The binder covered a largely helical surface of LYR motif-containing protein 2 from Octopus, where aromatic and aliphatic side chains lay among charged and polar ones. It was an 82-residue minibinder that met this surface mainly through its first and third helices.

Target sequence: MSPGQQFVPTLQHFILRGEVIKLYRQCLRTVYKMPKEQRTSMIEWVNQEFLLNKNLQDPEVIKMNITRGKTLLQKFKGSVQRAEVS

Starting binder sequence: MSELLEKLDRIYEMMAEGPYAEAMEAARSLREEIREEMERAERSGNEDELRRLRRLMSRVEQAIEVLEDILRQREAERGASQ

Computed backbone of the complex, before any changes:
Amino acid sequence: MSPGQQFVPTLQHFILRGEVIKLYRQCLRTVYKMPKEQRTSMIEWVNQEFLLNKNLQDPEVIKMNITRGKTLLQKFKGSVQRAEVS
Amino acid sequence: MSELLEKLDRIYEMMAEGPYAEAMEAARSLREEIREEMERAERSGNEDELRRLRRLMSRVEQAIEVLEDILRQREAERGASQ
């Protein structure tokens, strides 16, 4: 029974990694709407968060970080749009 | 220096849109260019340029690490779908 239990957490982790990569791409696309001078530090931050996520083992922690990342991304998109209007 | 920064910006753009394999190849090439520039800065004693190049190298190596992880995941997905 031991190999089956290990495979189940590994499969879930694999699927969650795909979701993290999708979110990463969305973040970079949003960052590219910023002025060039601001992009570099933001991209470094996004890259660092991505790399920290690759070391997480607990699927529930990974899920929470994905949800938080999506929420922060939506707030960030709103801020970028308001700056463009002014 | 600004030419190297523009190359890094293009690499980040490729990471946002794909393709990841091309981004990795460009990032590895940029890493070698930065190494060459760091050698020149060391020989000329240009500490300010060397400091700037070290920061750029750190960013490029971070990007390479991200790309390695993404490509590893995509390779595993290909194997799973065979």
């Amino acid at each position: 029974m031991s190999p089956g239990q290990q495979f189940v957490p590994t499969l879930q982790h694999f699927i969650l990694r795909g979701e993290v990569i999708k979110l990463y791409r969305q973040c970079l696309r949003t960052v590219y709407k910023m002025p060039k001078e601001q992009r570099t530090s933001m991209i470094e931050w996004v890259n660092q968060e991505f790399l920290l996520n690759k070391n997480l083992q607990d699927p529930e922690v990974i899920k929470m970080n994905i949800t938080r990342g999506k929420t922060l991304l939506q707030k960030f998109k709103g801020s970028v749009q308001r700056a463009e209007v002014s | 220096m600004s030419e190297l920064l523009e190359k890094l910006d293009r690499i980040y753009e490729m990471m946002a849109e794909g393709p990841y394999a091309e981004a990795m190849e460009a990032a590895r090439s940029l890493r070698e260019e930065i190494r060459e520039e760091m050698e020149r800065a060391e020989r000329s004693g240009n500490e300010d340029e060397l400091r700037r190049l070290r920061r750029l190298m750190s960013r490029v190596e971070q990007a390479i690490e991200v790309l390695e992880d993404i490509l590893r995941q995509r390779e595993a997905e290909r194997g799973a779908s065979q």

All structures and binding effects described here were predicted by computation, and none was measured. Each mutant was made from the incumbent, the best design up to that point, and compared with it.

## Mutant 1: D69A

In helix 3 of the starting binder, D69 formed a salt bridge with target R17 and lay against target F50 and K54. The prediction was that D69A was likely a wash, so the starting design remained the incumbent. Alanine touched only target F50. The salt bridge apparently contributed little overall, as often happens when charges must give up water to pair.

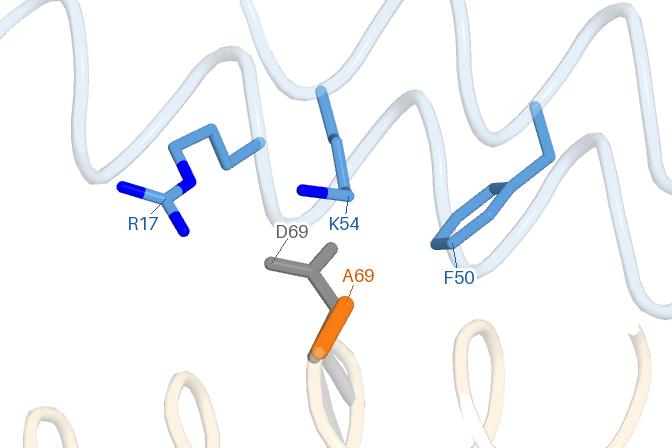
D69A with target R17, F50 and K54; in the close-ups the old side chain is gray, the new one orange and target residues blue. These views use one predicted model apiece and draw its polar contacts as dashes; the text follows the consensus of the predictions, so the two can differ.

## Mutant 2: A16M

The binder's A16, in helix 1, touched target L28 and made a backbone hydrogen bond to target R25. The bottom line on A16M was that predicted binding was unaffected, and alanine stayed. Methionine kept those contacts and reached target R29 and Y32, but helix 3 lost contacts with target F50 and F14. The gains and losses may have cancelled.

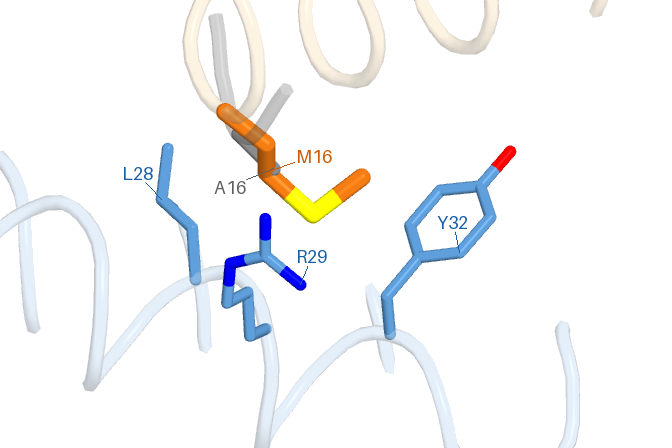
A16M beside target L28, R29 and Y32.

## Mutant 3: M15Y

The neighboring binder residue, M15, rested on target Y24. With M15Y, the modelled association with the target seemed to deteriorate, and the mutation was dropped. Tyrosine touched both Y24 and L28 of the target, while binder A16 lost target L28 and binder I70 lost target F50. The rigid ring may have fitted at its neighbors' expense.

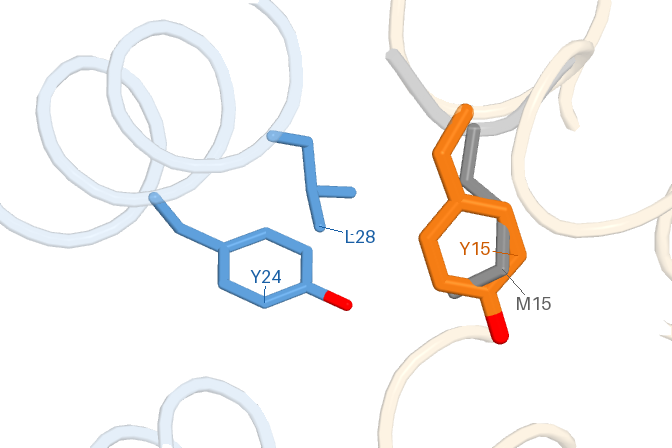
M15Y beside target Y24 and L28.

## Mutant 4: Q62M

In helix 3, the binder's Q62 hydrogen-bonded to target N47 and to the backbone of target E44. Our calculations indicated that Q62M disfavored complex formation, so glutamine was retained. Methionine lay against target N47, Q48 and L51 but made neither hydrogen bond. Nonpolar contact seemed a poor substitute for an amide that could both donate and accept.

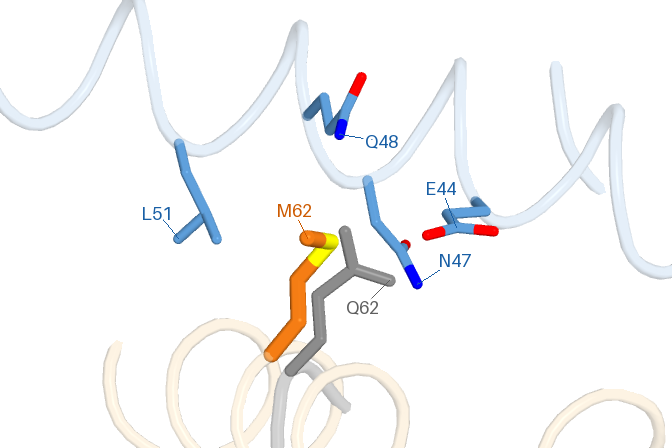
Q62M among target E44, N47, Q48 and L51.

## Mutant 5: E17K

E17, in the binder's first helix, formed a salt bridge with target R29 and a backbone hydrogen bond to target R25. E17K was predicted to make little difference and was not adopted. Lysine lost both interactions and only grazed target R25. Tolerance of a charge reversal suggested that this position contributed little.

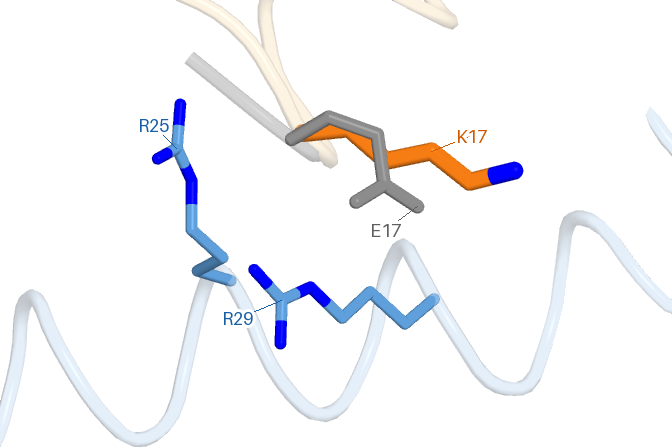
E17K near target R25 and R29.

## Mutant 6: Q73W

Farther along helix 3, the binder's Q73 touched only target I21. For Q73W, the computed verdict was improved binding, and this mutant became the incumbent. Tryptophan spread across target F14, R17, G18 and I21 and hydrogen-bonded to the backbone of that F14. Its broad indole ring probably covered surface that glutamine had left exposed.

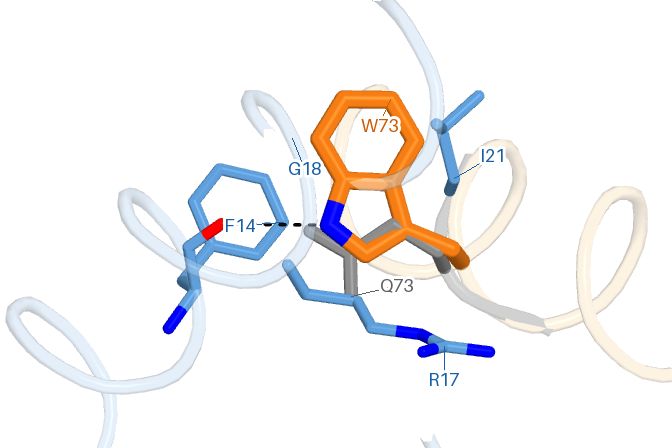
Q73W with target F14, R17, G18 and I21.

## Mutant 7: Q62A

Q62A removed the binder amide that bonded to target N47 and the backbone of target E44. With this mutation, the predicted association appeared to weaken, and the Q73W incumbent stood. Alanine made only glancing contact with target Q48 and L51. Since a long and a short nonpolar residue had both fallen behind, the missing hydrogen bonds were the likely common cause.

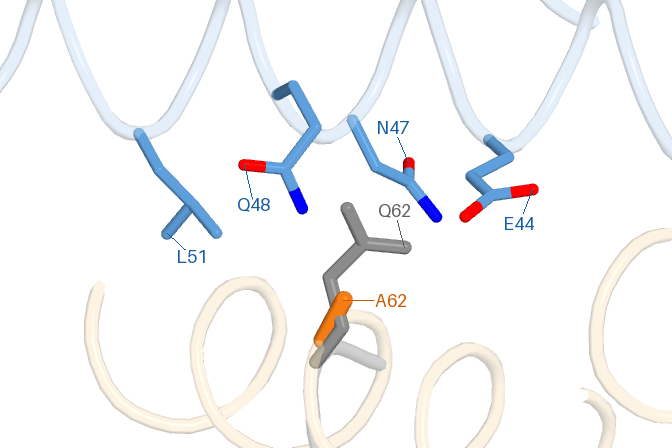
Q62A with target E44, N47, Q48 and L51.

## Mutant 8: V66T

The binder's V66 sat in helix 3 amid target Y24, N47, F50 and L51. Calculations indicated that V66T strongly disfavored complex formation, and it was discarded. Threonine retained only target Y24 and F50, and binder Q62 lost its hydrogen bonds. Threonine is close to valine in size, so the likely trouble was a hydroxyl placed in a largely nonpolar site, which may also have unsettled the polar contacts nearby.

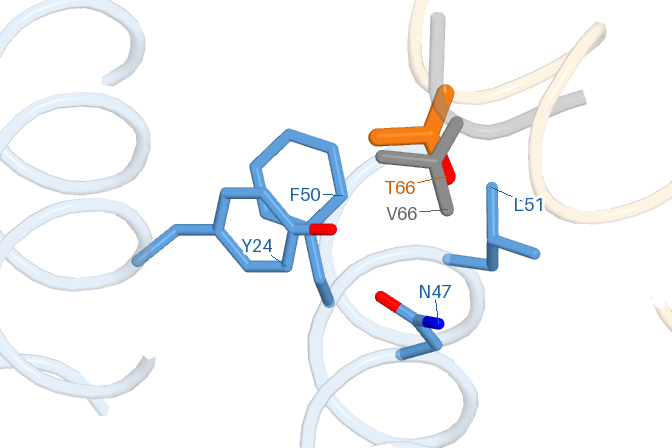
V66T amid target Y24, N47, F50 and L51.

## Mutant 9: E65I

The adjacent binder residue, E65, touched target L51 and formed a salt bridge with target K54. By prediction, E65I was likely a wash, and glutamate stayed. Isoleucine kept the contact with target L51 without the bridge. Either the ion pair was worth little, or nonpolar contact and small shifts elsewhere made up for it.

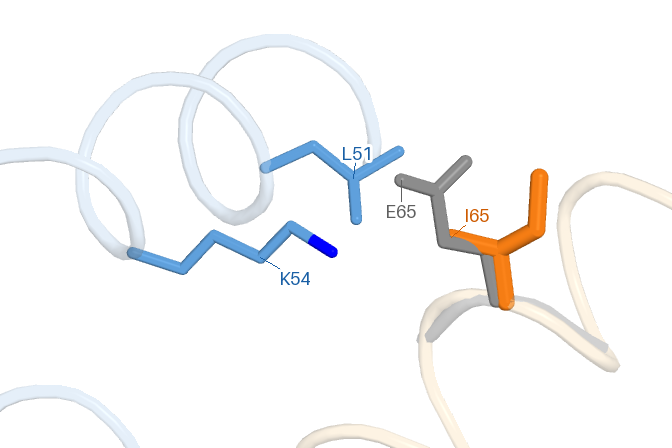
E65I beside target L51 and K54.

## Mutant 10: A16I

In the incumbent, binder A16 touched target L28, and its backbone hydrogen bond now went to target R29. The bottom line on A16I was improved predicted binding, and it was carried forward with Q73W. Isoleucine lay against target L28, R29 and Y32 and made a backbone bond to target R25. Binder Y12 also gained contact with target L28 and a hydrogen bond to target N47.

Methionine had reached the same residues without benefit. A stiffer, branched side chain may have fitted better, although the two mutations were made in different incumbents.

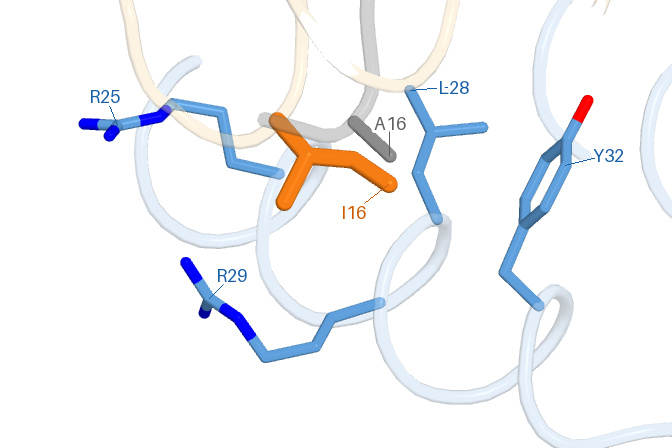
A16I with target R25, L28, R29 and Y32.

## Mutant 11: R59H

R59, in the binder's third helix, touched target T40, though its initial salt bridge with target E44 was absent in the incumbent. With R59H, the modelled association seemed to deteriorate, so arginine was kept. Histidine still touched target T40, while the distant binder W73 lost its hydrogen bond and its contact with target G18. The local contacts did not explain the result.

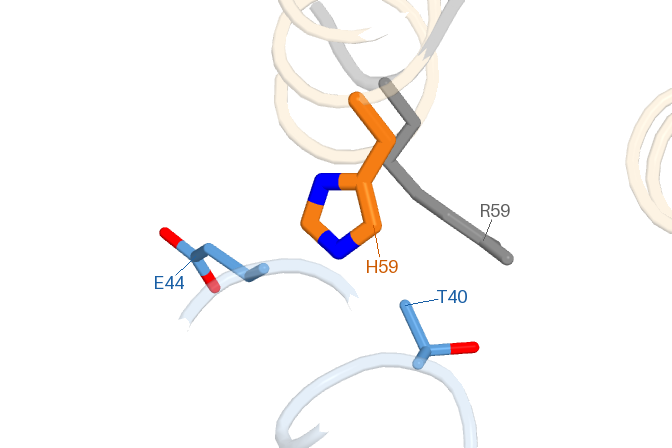
R59H near target T40 and E44.

## Mutant 12: Q62H

Q62H put a polar ring in place of the binder glutamine that bonded to target N47 and the backbone of target E44. Our calculations indicated that it disfavored complex formation, and the incumbent was unchanged. Histidine hydrogen-bonded to target E44 and touched target Q48 and L51, but neither it nor binder Y12 bonded to target N47. Polarity alone seemed insufficient without the reach and geometry of glutamine.

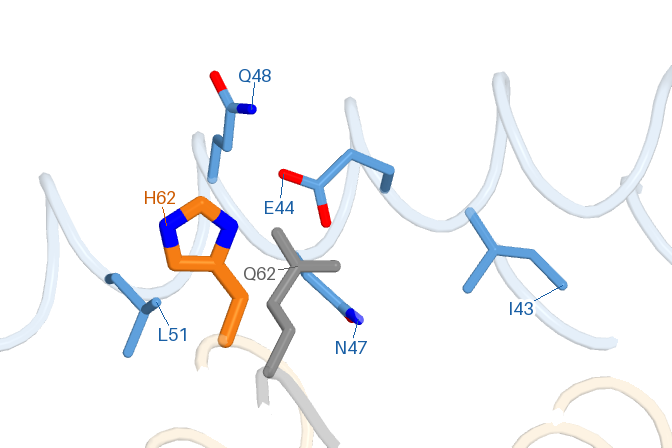
Q62H among target I43, E44, N47, Q48 and L51.

## Mutant 13: I16D

The binder's I16 lay against target L28, R29 and Y32. I16D was predicted to be a major setback, and isoleucine remained. Aspartate still touched target L28 and gained a salt bridge with target R29, but lost target Y32 and the backbone bond to target R25. The new ion pair probably could not repay the cost of putting a charge on a partly hydrophobic patch.

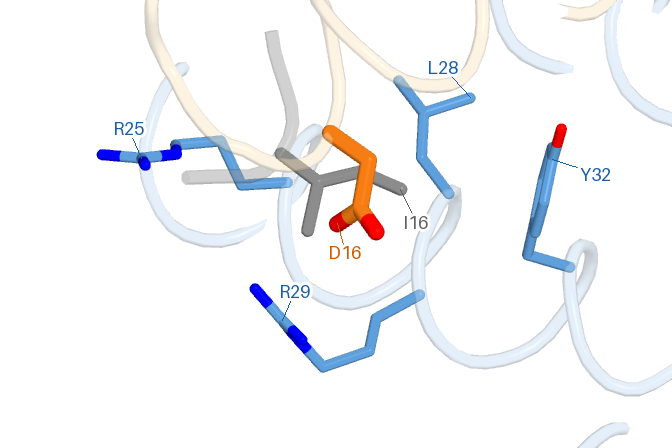
I16D with target R25, L28, R29 and Y32.

## Mutant 14: D69V

Binder D69 still paired with target R17 while resting on target F50 and K54. For D69V, the calculations came down to improved binding, and it joined A16I and Q73W in the incumbent. Valine gave up the salt bridge but kept the other contacts. Binder W73 traded its hydrogen bond and its contact with target G18 for target V20 and F50, and binder R72 bonded to the backbone of target K54.

A nonpolar residue probably suited the target phenylalanine. Alanine, neutral earlier, may have been too small, though it had also been tried without the tryptophan nearby.

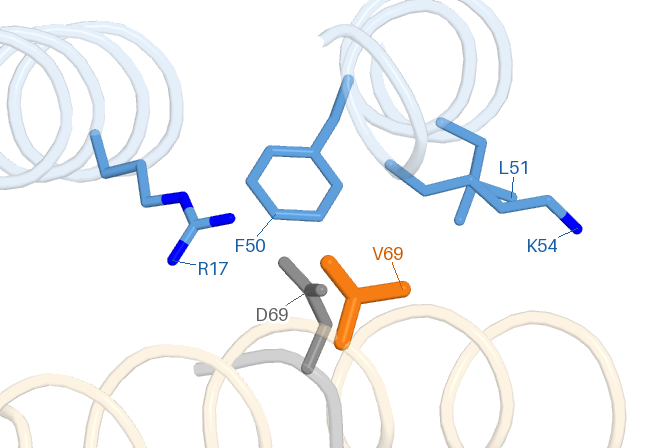
D69V with target R17, F50, L51 and K54.

## Mutant 15: E77A

Near the end of helix 3, the binder's E77 leaned on target F14. With E77A, the predicted association seemed to hold, and the mutation was not taken up. Alanine still reached target F14, suggesting that the carboxylate added little at this edge of the interface.

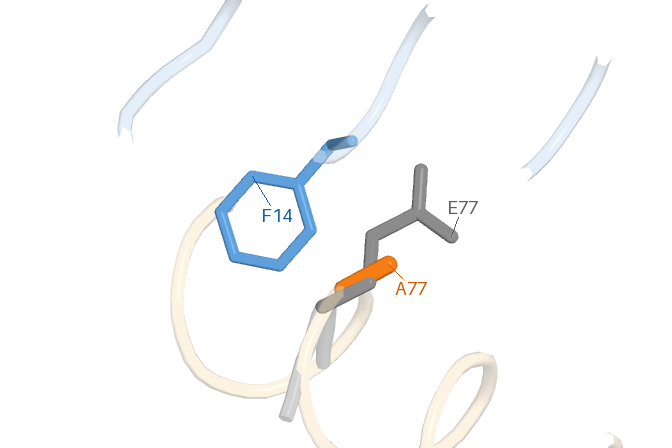
E77A beside target F14.

## Mutant 16: V69R

The binder's V69 rested on target F50 and K54. Calculations indicated that V69R made complex formation less favorable, so valine stayed. Arginine kept both contacts and hydrogen-bonded to target N55, but brought its positive charge close to target K54, whose backbone bond with binder R72 was lost. Repulsion plausibly outweighed the new bond.

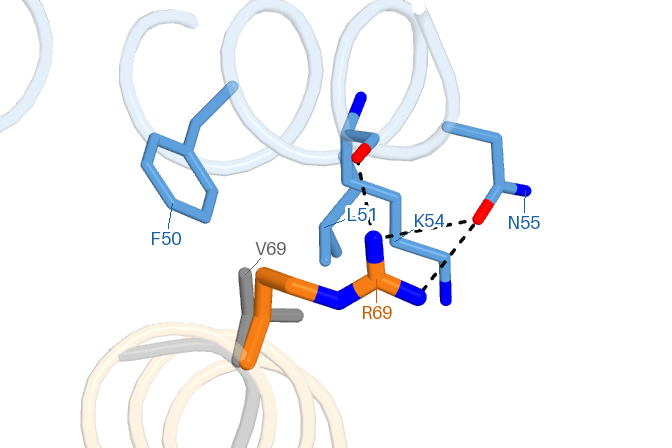
V69R with target F50, L51, K54 and N55.

## Mutant 17: E65R

E65R reversed the charge of the binder glutamate that touched target L51 and paired with target K54. By prediction it was likely a setback, and it was set aside. Arginine kept only target L51, and binder Y12 lost its contacts with target L28 and N47. Because isoleucine had given up the same salt bridge without penalty, the added positive charge or the changes in helix 1 were likelier causes.

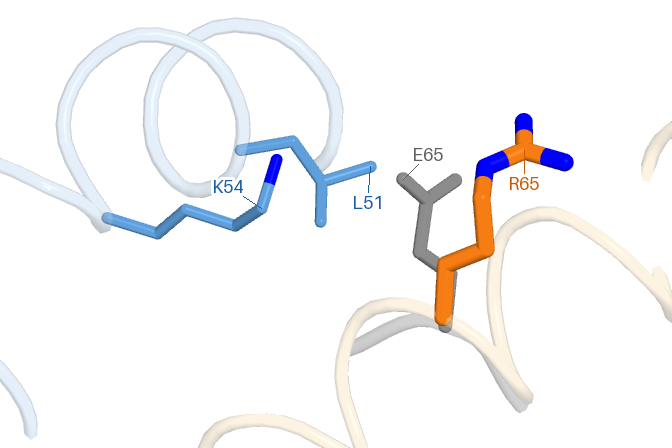
E65R beside target L51 and K54.

## The resulting design

The best design carried A16I/D69V/Q73W. It was predicted to bind far better than the starting design, and its interface was modelled with confidence.

Final binder sequence: MSELLEKLDRIYEMMIEGPYAEAMEAARSLREEIREEMERAERSGNEDELRRLRRLMSRVEQAIEVLEVILRWREAERGASQ

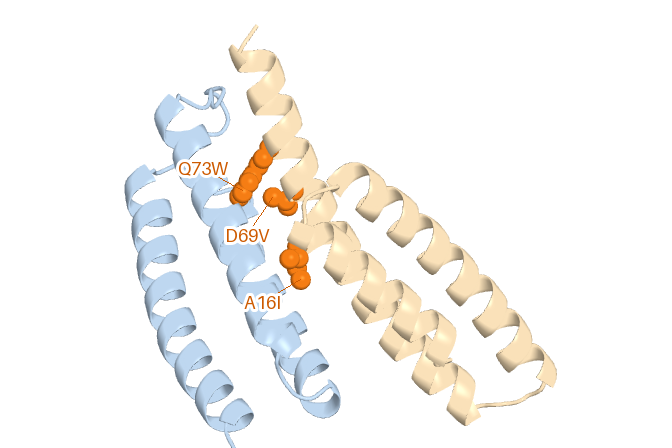
The final complex, with the target pale blue, the binder pale orange and the side chains of A16I/D69V/Q73W as orange spheres.

The predictions favored a binder that covered two hydrophobic regions of this target. Against target I21, Y24 and F50, helix 3 did best with valines at positions 66 and 69 and a large aromatic tryptophan at 73. Against target L28, helix 1 did best with a branched, nonpolar isoleucine at 16, beside a flexible methionine at 15. The binder's key polar residue appeared to be Q62, whose bonds to target N47 and the backbone of target E44 no replacement reproduced. Arginine was preferred to histidine at binder position 59, whereas the glutamates at 17, 65 and 77 each tolerated a substitution.

The predictions argued most strongly against a hydroxyl at binder position 66 or a negative charge at 16. They also disfavored tyrosine at 15, the loss of glutamine at 62, and arginine at 65 or 69, near target K54. On this surface, they rewarded well-fitted nonpolar side chains more than salt bridges.